A phenylalanine sits on a loop of this single-stranded DNA-binding protein from Bacteroidales, offering a flat, oily ring at a site that also holds a tryptophan and several charged side chains. The binder is an antibody Fv, numbered sequentially along each chain.

Target: MENWVNKVELRGNVGFDPKLISLEDGGSFIRFSLATNETFKNRKGELHEETVWHNIIAWNGKNIPDFSQIKKGSYLHVTGRIKSVQYQTKSGTERHTYEIIAVSIKLLDRESLE

Starting antibody: VH: EVKLLESGPGLVQPSQTLSLTCTVSGFSLSNYAMSWVRQPPGKGLEWIAAINPFEETKYNSALKSRLSINRDTSKSQVFLKMNSLQTEDTAIYFCTRDLGVGHLAYWGPGTMVTVSS VL: DIQMTQSPPSLSASLGDKVTITCQASQDVDYLVAWYQQKPGKAPRQLIRYATLRALGTPSRFSGSGSGRDFSFSISNVASEDIASYYCLQSYSGYTFGAGTKLEIK

Modelled complex:
């Protein structure tokens, strides 16, 4: 039993074309966005919908399907962990964002999208 | 509250370069794609260009040689440039927040651009 | 490039009618088709996403169907507020709008 937990569970659709990245050491990973929709009521009781993007990174692994199966529009169930990432903008400003490192990805039938 | 507002020159002459700005508030450009869509008077919608959170760009292939889309996330602005304007480029130009799966839920009011001698 | 052939270009309907608009893609676009309503002088509003799912706030009389290359959009029980132009959009590879369908009420 580990003392700490870093676990994310998402279900949604791939939003932009996935990008396959190959490394010099022969490793590869896929990067894609996953869109999830949320419905909520504001303080006035009005229904609103918000779509949230999640940046997904997946390495080859037993619970990760062949990258060619992950396409724009794919309906996926993803589990993973959050990773903080720092980068600099063109102007030199430091920025902070989050990526989700996938532990498992399952392709879902489009007809289960409800 | 999500808001988008286009600004541009209004009237331009043929062969000139169009420069449009979309200023956004209520969300970060670091987390969303943006698209430009135009509509000639009395005609249908035409997608022009998009830029995603990874700064990858896509263009309508018929217009690609004349287009450039850029953004400045620190200013919450997206820019569209179109070279070599023709009268057929007369249209209302919309910016829209793009979630990449045909979900263009937030649109600006549009800005009219007239290309005329 | 993917072409979206939308028909008809215009429709005239009576209140309470059912109308159907179609879009045919030049290649397989899976389920990545959305339908938009645009009222005069306004920005478009998404009604249907993923070919069949109503966006939040879309009345149930609007429906979409299809996959692959052939897509349909229907309005049952047409009402006066449905006077608008309607557009399909494919988002499989780049974005392509159909040419639009103008709905008028007799």

All the structures and binding effects here come from computation, and none has been measured.

At the outset, heavy A33, N52 and P53 gather around that phenylalanine, the target's F16, while heavy P53 and L99 touch the target's W53. The light chain reaches toward target K72, E49 and R110. Each variant is built on the baseline, the best design so far, and compared with it.

The first variant is heavy E56D+K58E+V101P, and predicted affinity rises. In CDR-H2, the shorter heavy D56 keeps the salt bridge to target K19 and adds one to R31. Heavy 58 gives up its bridge to target D17 for one to K72, lies against F16 and hydrogen-bonds to the backbone of D17, despite their like charges. In CDR-H3, the rigid heavy P101 extends the valine's contact with target G15 to V14 and G73. No single replacement can take the credit, and all three enter the baseline.

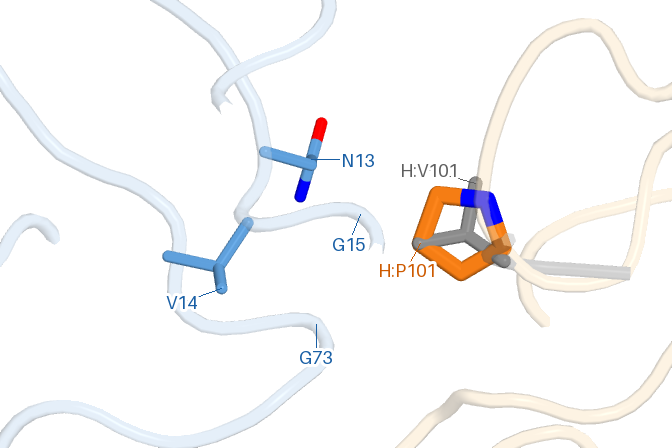
Heavy V101P beside target N13, V14, G15 and G73, with the old side chain gray, the new one orange and target residues blue. The close-ups each come from a single predicted structure, whose polar contacts are dashed; only those that persist from model to model count as bonds in the text.

Heavy N52F+F54W with light T52I is inferior by the score. In CDR-H2, heavy F52 meets target F16 as the asparagine did, while heavy W54 trades target S33, W53 and H54 for R31 and F32. Light 52, in CDR-L2, stays peripheral. Heavy A33 and A50 also lose contacts, so the larger rings may disturb the fit around the target's aromatics.

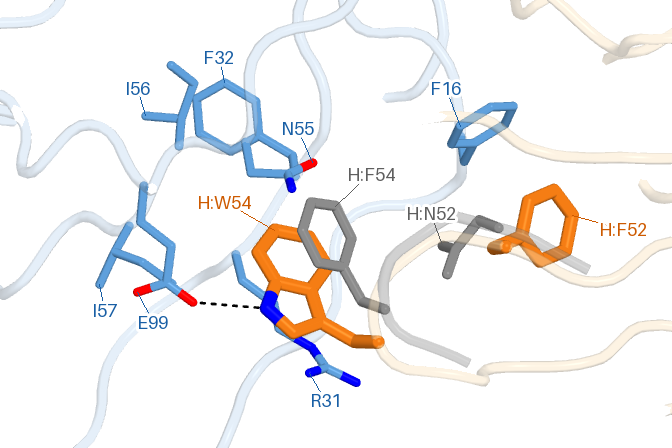
Heavy F54W and N52F near target F16, R31, F32 and N55, with the old binder laid onto the new pose.

With heavy E58R, predicted affinity falls. Arginine preserves the contacts with target F16 and the D17 backbone, but loses the salt bridge to K72 and brings a positive charge close to K19. With two target lysines within reach, this position appears to prefer an acid.

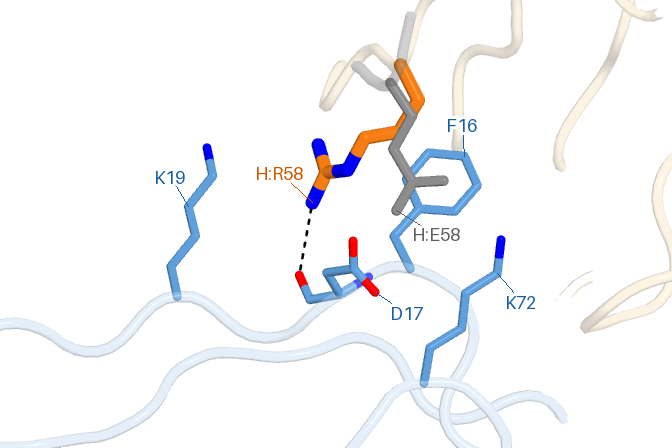
Heavy E58R among target F16, D17, K19 and K72.

Light G94Y, in CDR-L3, leaves the score essentially unchanged. Glycine only grazes target K72, and the much larger tyrosine does no more. The baseline keeps its glycine.

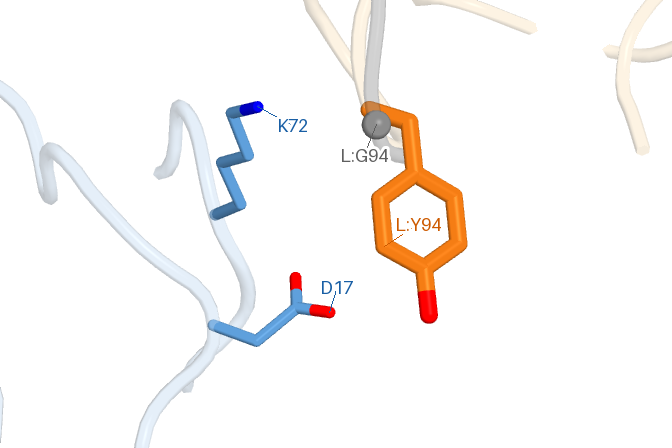
Light G94Y near target D17 and K72.

Heavy Y32R+N52L+F54Y is predicted to impair binding. In CDR-H1, heavy R32 abandons the tyrosine's contact with target T51 and scarcely reaches W53. Heavy L52 still meets target F16, but heavy A50 and E58 no longer do. Heavy Y54 leaves target S33, W53 and H54 for R31 and Y87. Weaker packing around the two aromatics is a plausible cause, though the replacements cannot be judged separately.

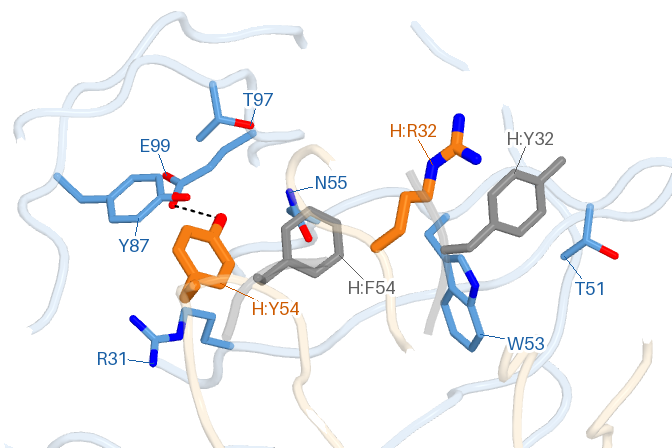
Heavy F54Y and Y32R with target R31, T51, W53, N55 and Y87.

For heavy L99R, in CDR-H3, predicted affinity holds steady. Arginine retains the leucine's contact with target T51 and adds a salt bridge and a hydrogen bond to E49. The cost of taking charged groups out of water may cancel that gain. Leucine stays.

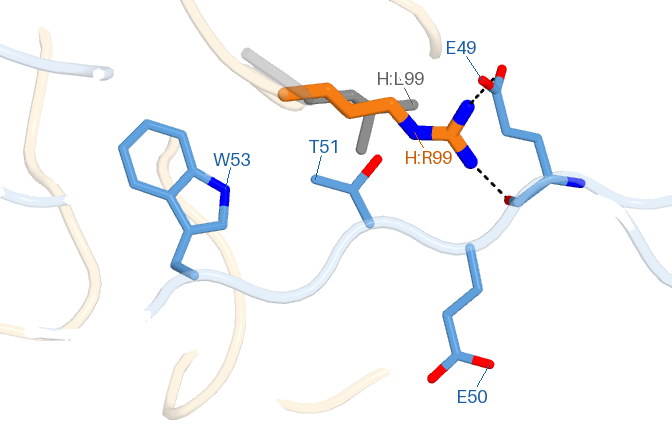
Heavy L99R beside target E49, E50, T51 and W53.

Heavy A33Y sends predicted affinity sharply down. The CDR-H1 alanine fits against both target F16 and W53. Tyrosine touches these too, and adds hydrogen bonds to target S33 and the F16 backbone. However, heavy F54 loses target W53 and H54, and heavy E58 loses its hydrogen bond to target D17. The likely lesson is that a large ring in a space suited to a methyl group makes contacts at its neighbors' expense.

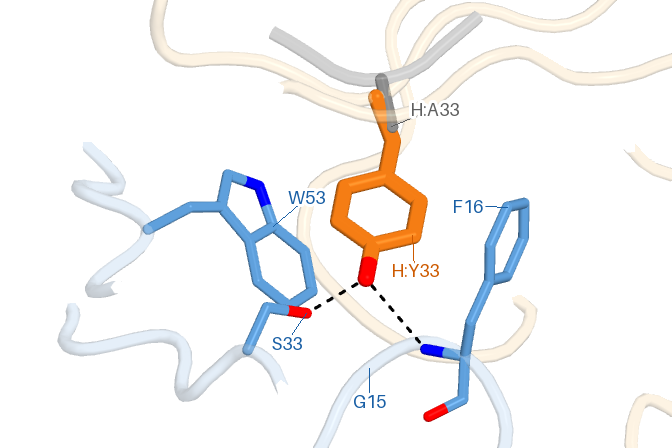
Heavy A33Y among target G15, F16, S33 and W53.

Light S91Y makes no appreciable difference to the score. This CDR-L3 position has only a glancing contact with target K72 before and after, so the added ring finds no real partner and is not kept.

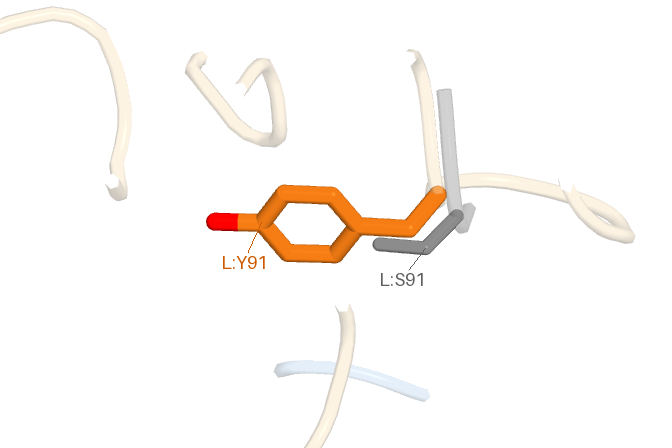
Light S91Y, with no target residue close enough to be drawn.

Light Y31Q, in CDR-L1, is inferior by the score. The tyrosine lies against R110 in the target's helix and hydrogen-bonds to the backbone of target G73. Glutamine keeps only the R110 contact, though that difference need not be the cause.

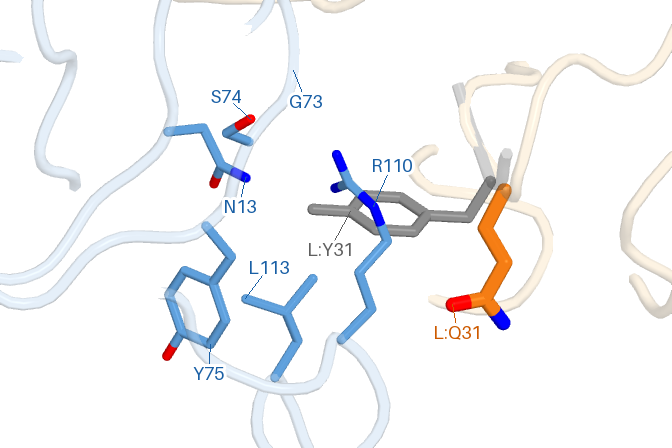
Light Y31Q near target G73, Y75, R110 and L113.

Predicted affinity falls steeply with heavy A50I+E58D and light L56T. In CDR-H2, heavy I50 touches target F16 as alanine did, with more bulk to accommodate. Heavy D58, one carbon shorter than glutamate, has no lasting contact at all, suggesting that this position needs reach as well as charge. In CDR-L2, light T56 loosens the leucine's hold on target L47 and H48. Any of the three could contribute.

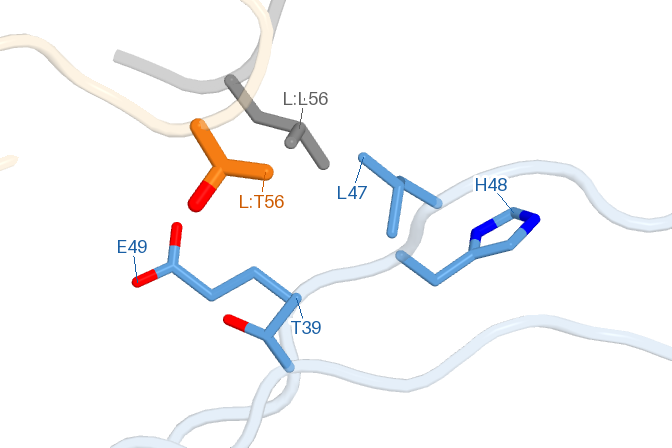
Light L56T beside target T39, L47, H48 and E49.

On its own, light L56S is predicted to impair binding. Like threonine, the small, polar serine only brushes the strand carrying target L47 and H48. Leucine's larger nonpolar side chain probably covers that surface better.

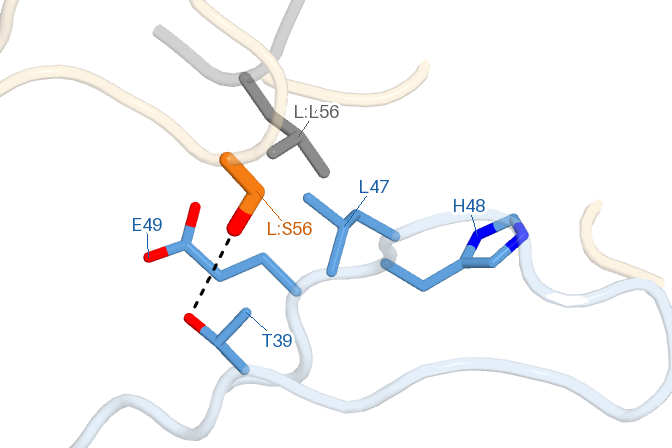
Light L56S facing target T39, L47, H48 and E49.

Next comes heavy N31D in CDR-H1, which is superior by the score. Both asparagine and aspartate make only marginal contact with target W53, so the contacts do not explain the gain. A longer-range electrostatic effect is one possibility. Heavy D31 joins the baseline.

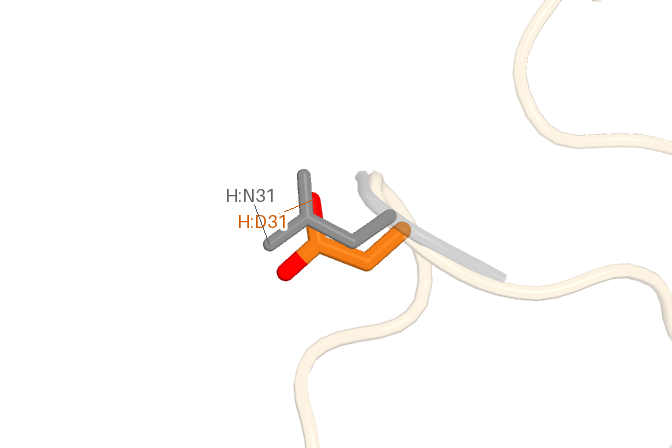
Heavy N31D, with no target residue near enough to show.

Heavy D98L, in CDR-H3, is predicted to improve binding. Where aspartate hardly reached target W53, leucine nestles against both F16 and W53, and its backbone hydrogen-bonds to W53. Heavy Y32 also regains a hydrogen bond to the backbone of target T51. A nonpolar side chain is a natural partner for two aromatic rings, and avoids the cost of burying an acid. This replacement is carried forward too.

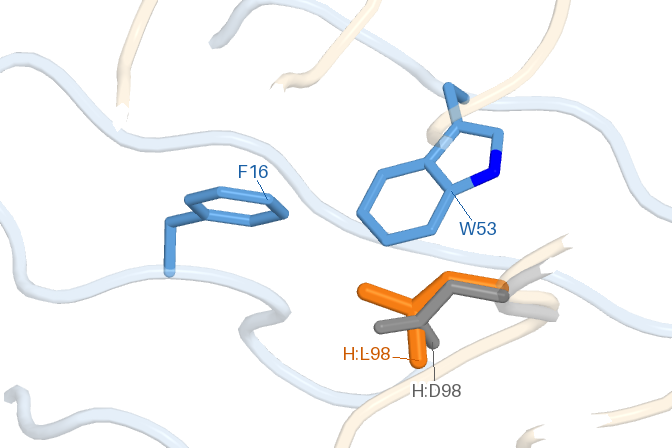
Heavy D98L next to target F16 and W53.

With light S91A, predicted affinity stays about level. Alanine skims target K72 just as serine does. Neither a large ring nor loss of the hydroxyl has mattered here, and serine remains.

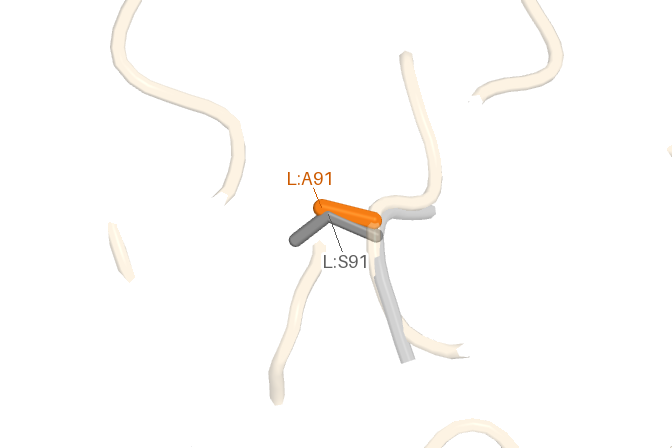
Light S91A, with no target residue within drawing distance.

Light Y31K scores about the same as the baseline. Lysine stays against target R110 but gives up the G73 hydrogen bond and the tyrosine's contact with L113. Glutamine lost the same bond and fared worse, albeit on an earlier baseline, so that bond alone cannot account for both results. Tyrosine is retained.

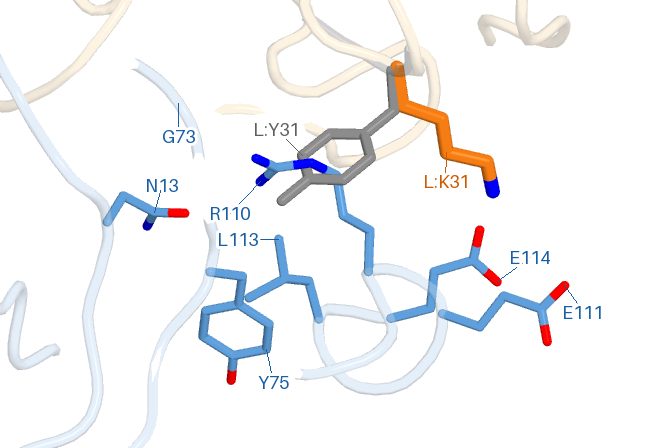
Light Y31K near target G73, R110, E111, L113 and E114.

Heavy L98G brings a large fall in predicted affinity. Glycine loses the packing on target F16 and W53 along with the backbone hydrogen bond, and heavy L99 slips off target T51. New contacts elsewhere, including a salt bridge from light D30 to target R110, do not compensate. Leucine outscores both aspartate and glycine, which suggests that it fills a nonpolar space and helps hold the loop in position.

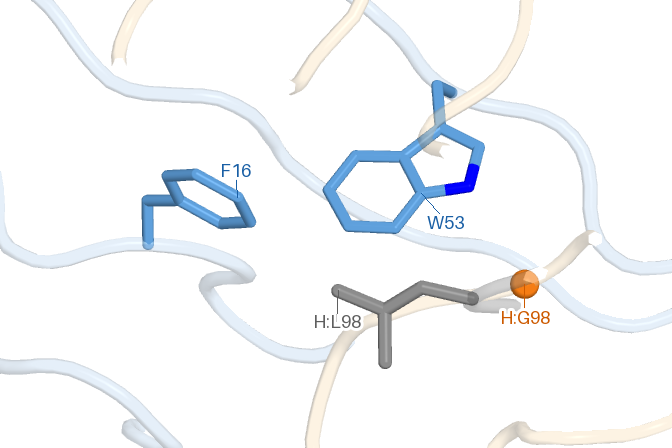
Heavy L98G beside target F16 and W53.

Light Y92S has no clear effect on predicted affinity. The CDR-L3 tyrosine only brushes target K71 and K72, and serine still brushes K72, so there seems little to lose. The baseline is unchanged.

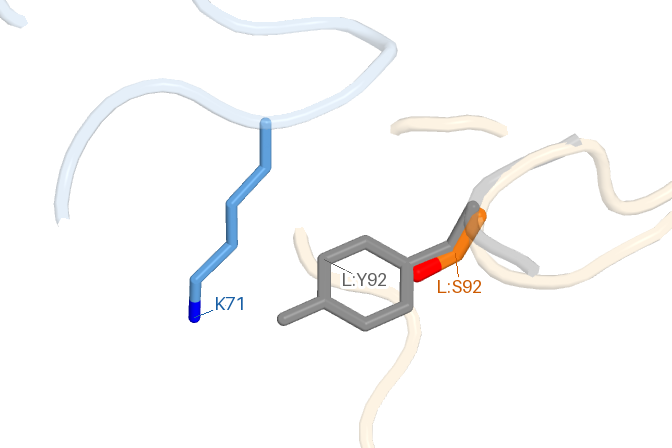
Light Y92S near target K71.

Light R49Y, in the framework, is neither superior nor inferior by the score. The salt bridge to target E49 disappears, and tyrosine finds no steady partner. Heavy L99 picks up target N37 and E49, while heavy L98 loses F16. Either these shifts balance out or the bridge is worth little. Arginine stays.

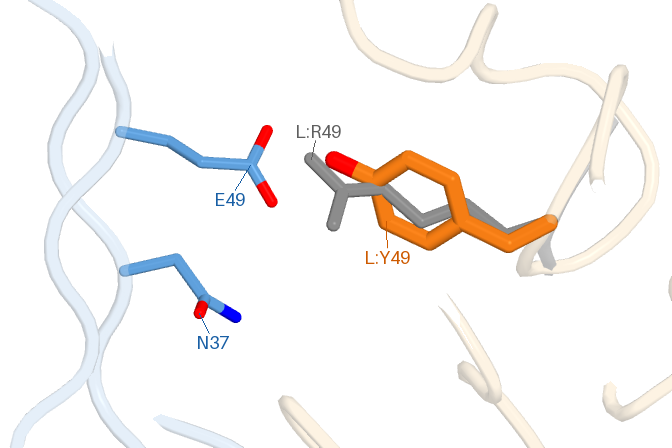
Light R49Y with target N37 and E49.

The best design overall carries heavy N31D+E56D+K58E+D98L+V101P and the original light chain. It is far superior to the start by the score, and its interface is predicted with confidence.

Final antibody: VH: EVKLLESGPGLVQPSQTLSLTCTVSGFSLSDYAMSWVRQPPGKGLEWIAAINPFEDTEYNSALKSRLSINRDTSKSQVFLKMNSLQTEDTAIYFCTRLLGPGHLAYWGPGTMVTVSS VL: DIQMTQSPPSLSASLGDKVTITCQASQDVDYLVAWYQQKPGKAPRQLIRYATLRALGTPSRFSGSGSGRDFSFSISNVASEDIASYYCLQSYSGYTFGAGTKLEIK

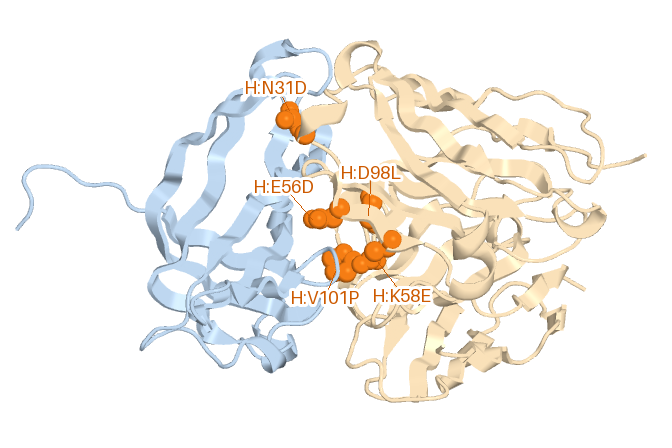
The whole final complex, with the target pale blue, the binder pale orange and the side chains that differ from the start as orange spheres.

The predictions favor a binder that fits closely around target F16 and W53, with a nonpolar leucine at heavy 98 and a small alanine at heavy 33. Heavy A50, N52, P53 and F54 complete that surface, and heavy Y32 holds target T51. Variants with larger side chains at heavy 50, 52 or 54 score worse, although those replacements always come in groups.

Around this core, the predictions favor a glutamate at heavy 58, long enough to reach target K72, and a leucine at light 56 against target L47 and H48. Heavy D56, paired with target K19 and R31, and heavy P101, against target V14 and G73, are supported only as part of a combination. Aspartate is preferred at heavy 31 for reasons that remain unclear. Light 31 does about as well with lysine as with tyrosine, but worse with glutamine.

The replacements to avoid are a bulky ring at heavy 33, an acid or glycine at heavy 98, an arginine at heavy 58 and a small polar residue at light 56. Light 91, 92 and 94 tolerate the changes tried, and neither adding nor removing a salt bridge to target E49 moves predicted affinity appreciably. In these models, extra contacts count for little if they upset the fit around the target's two aromatic rings.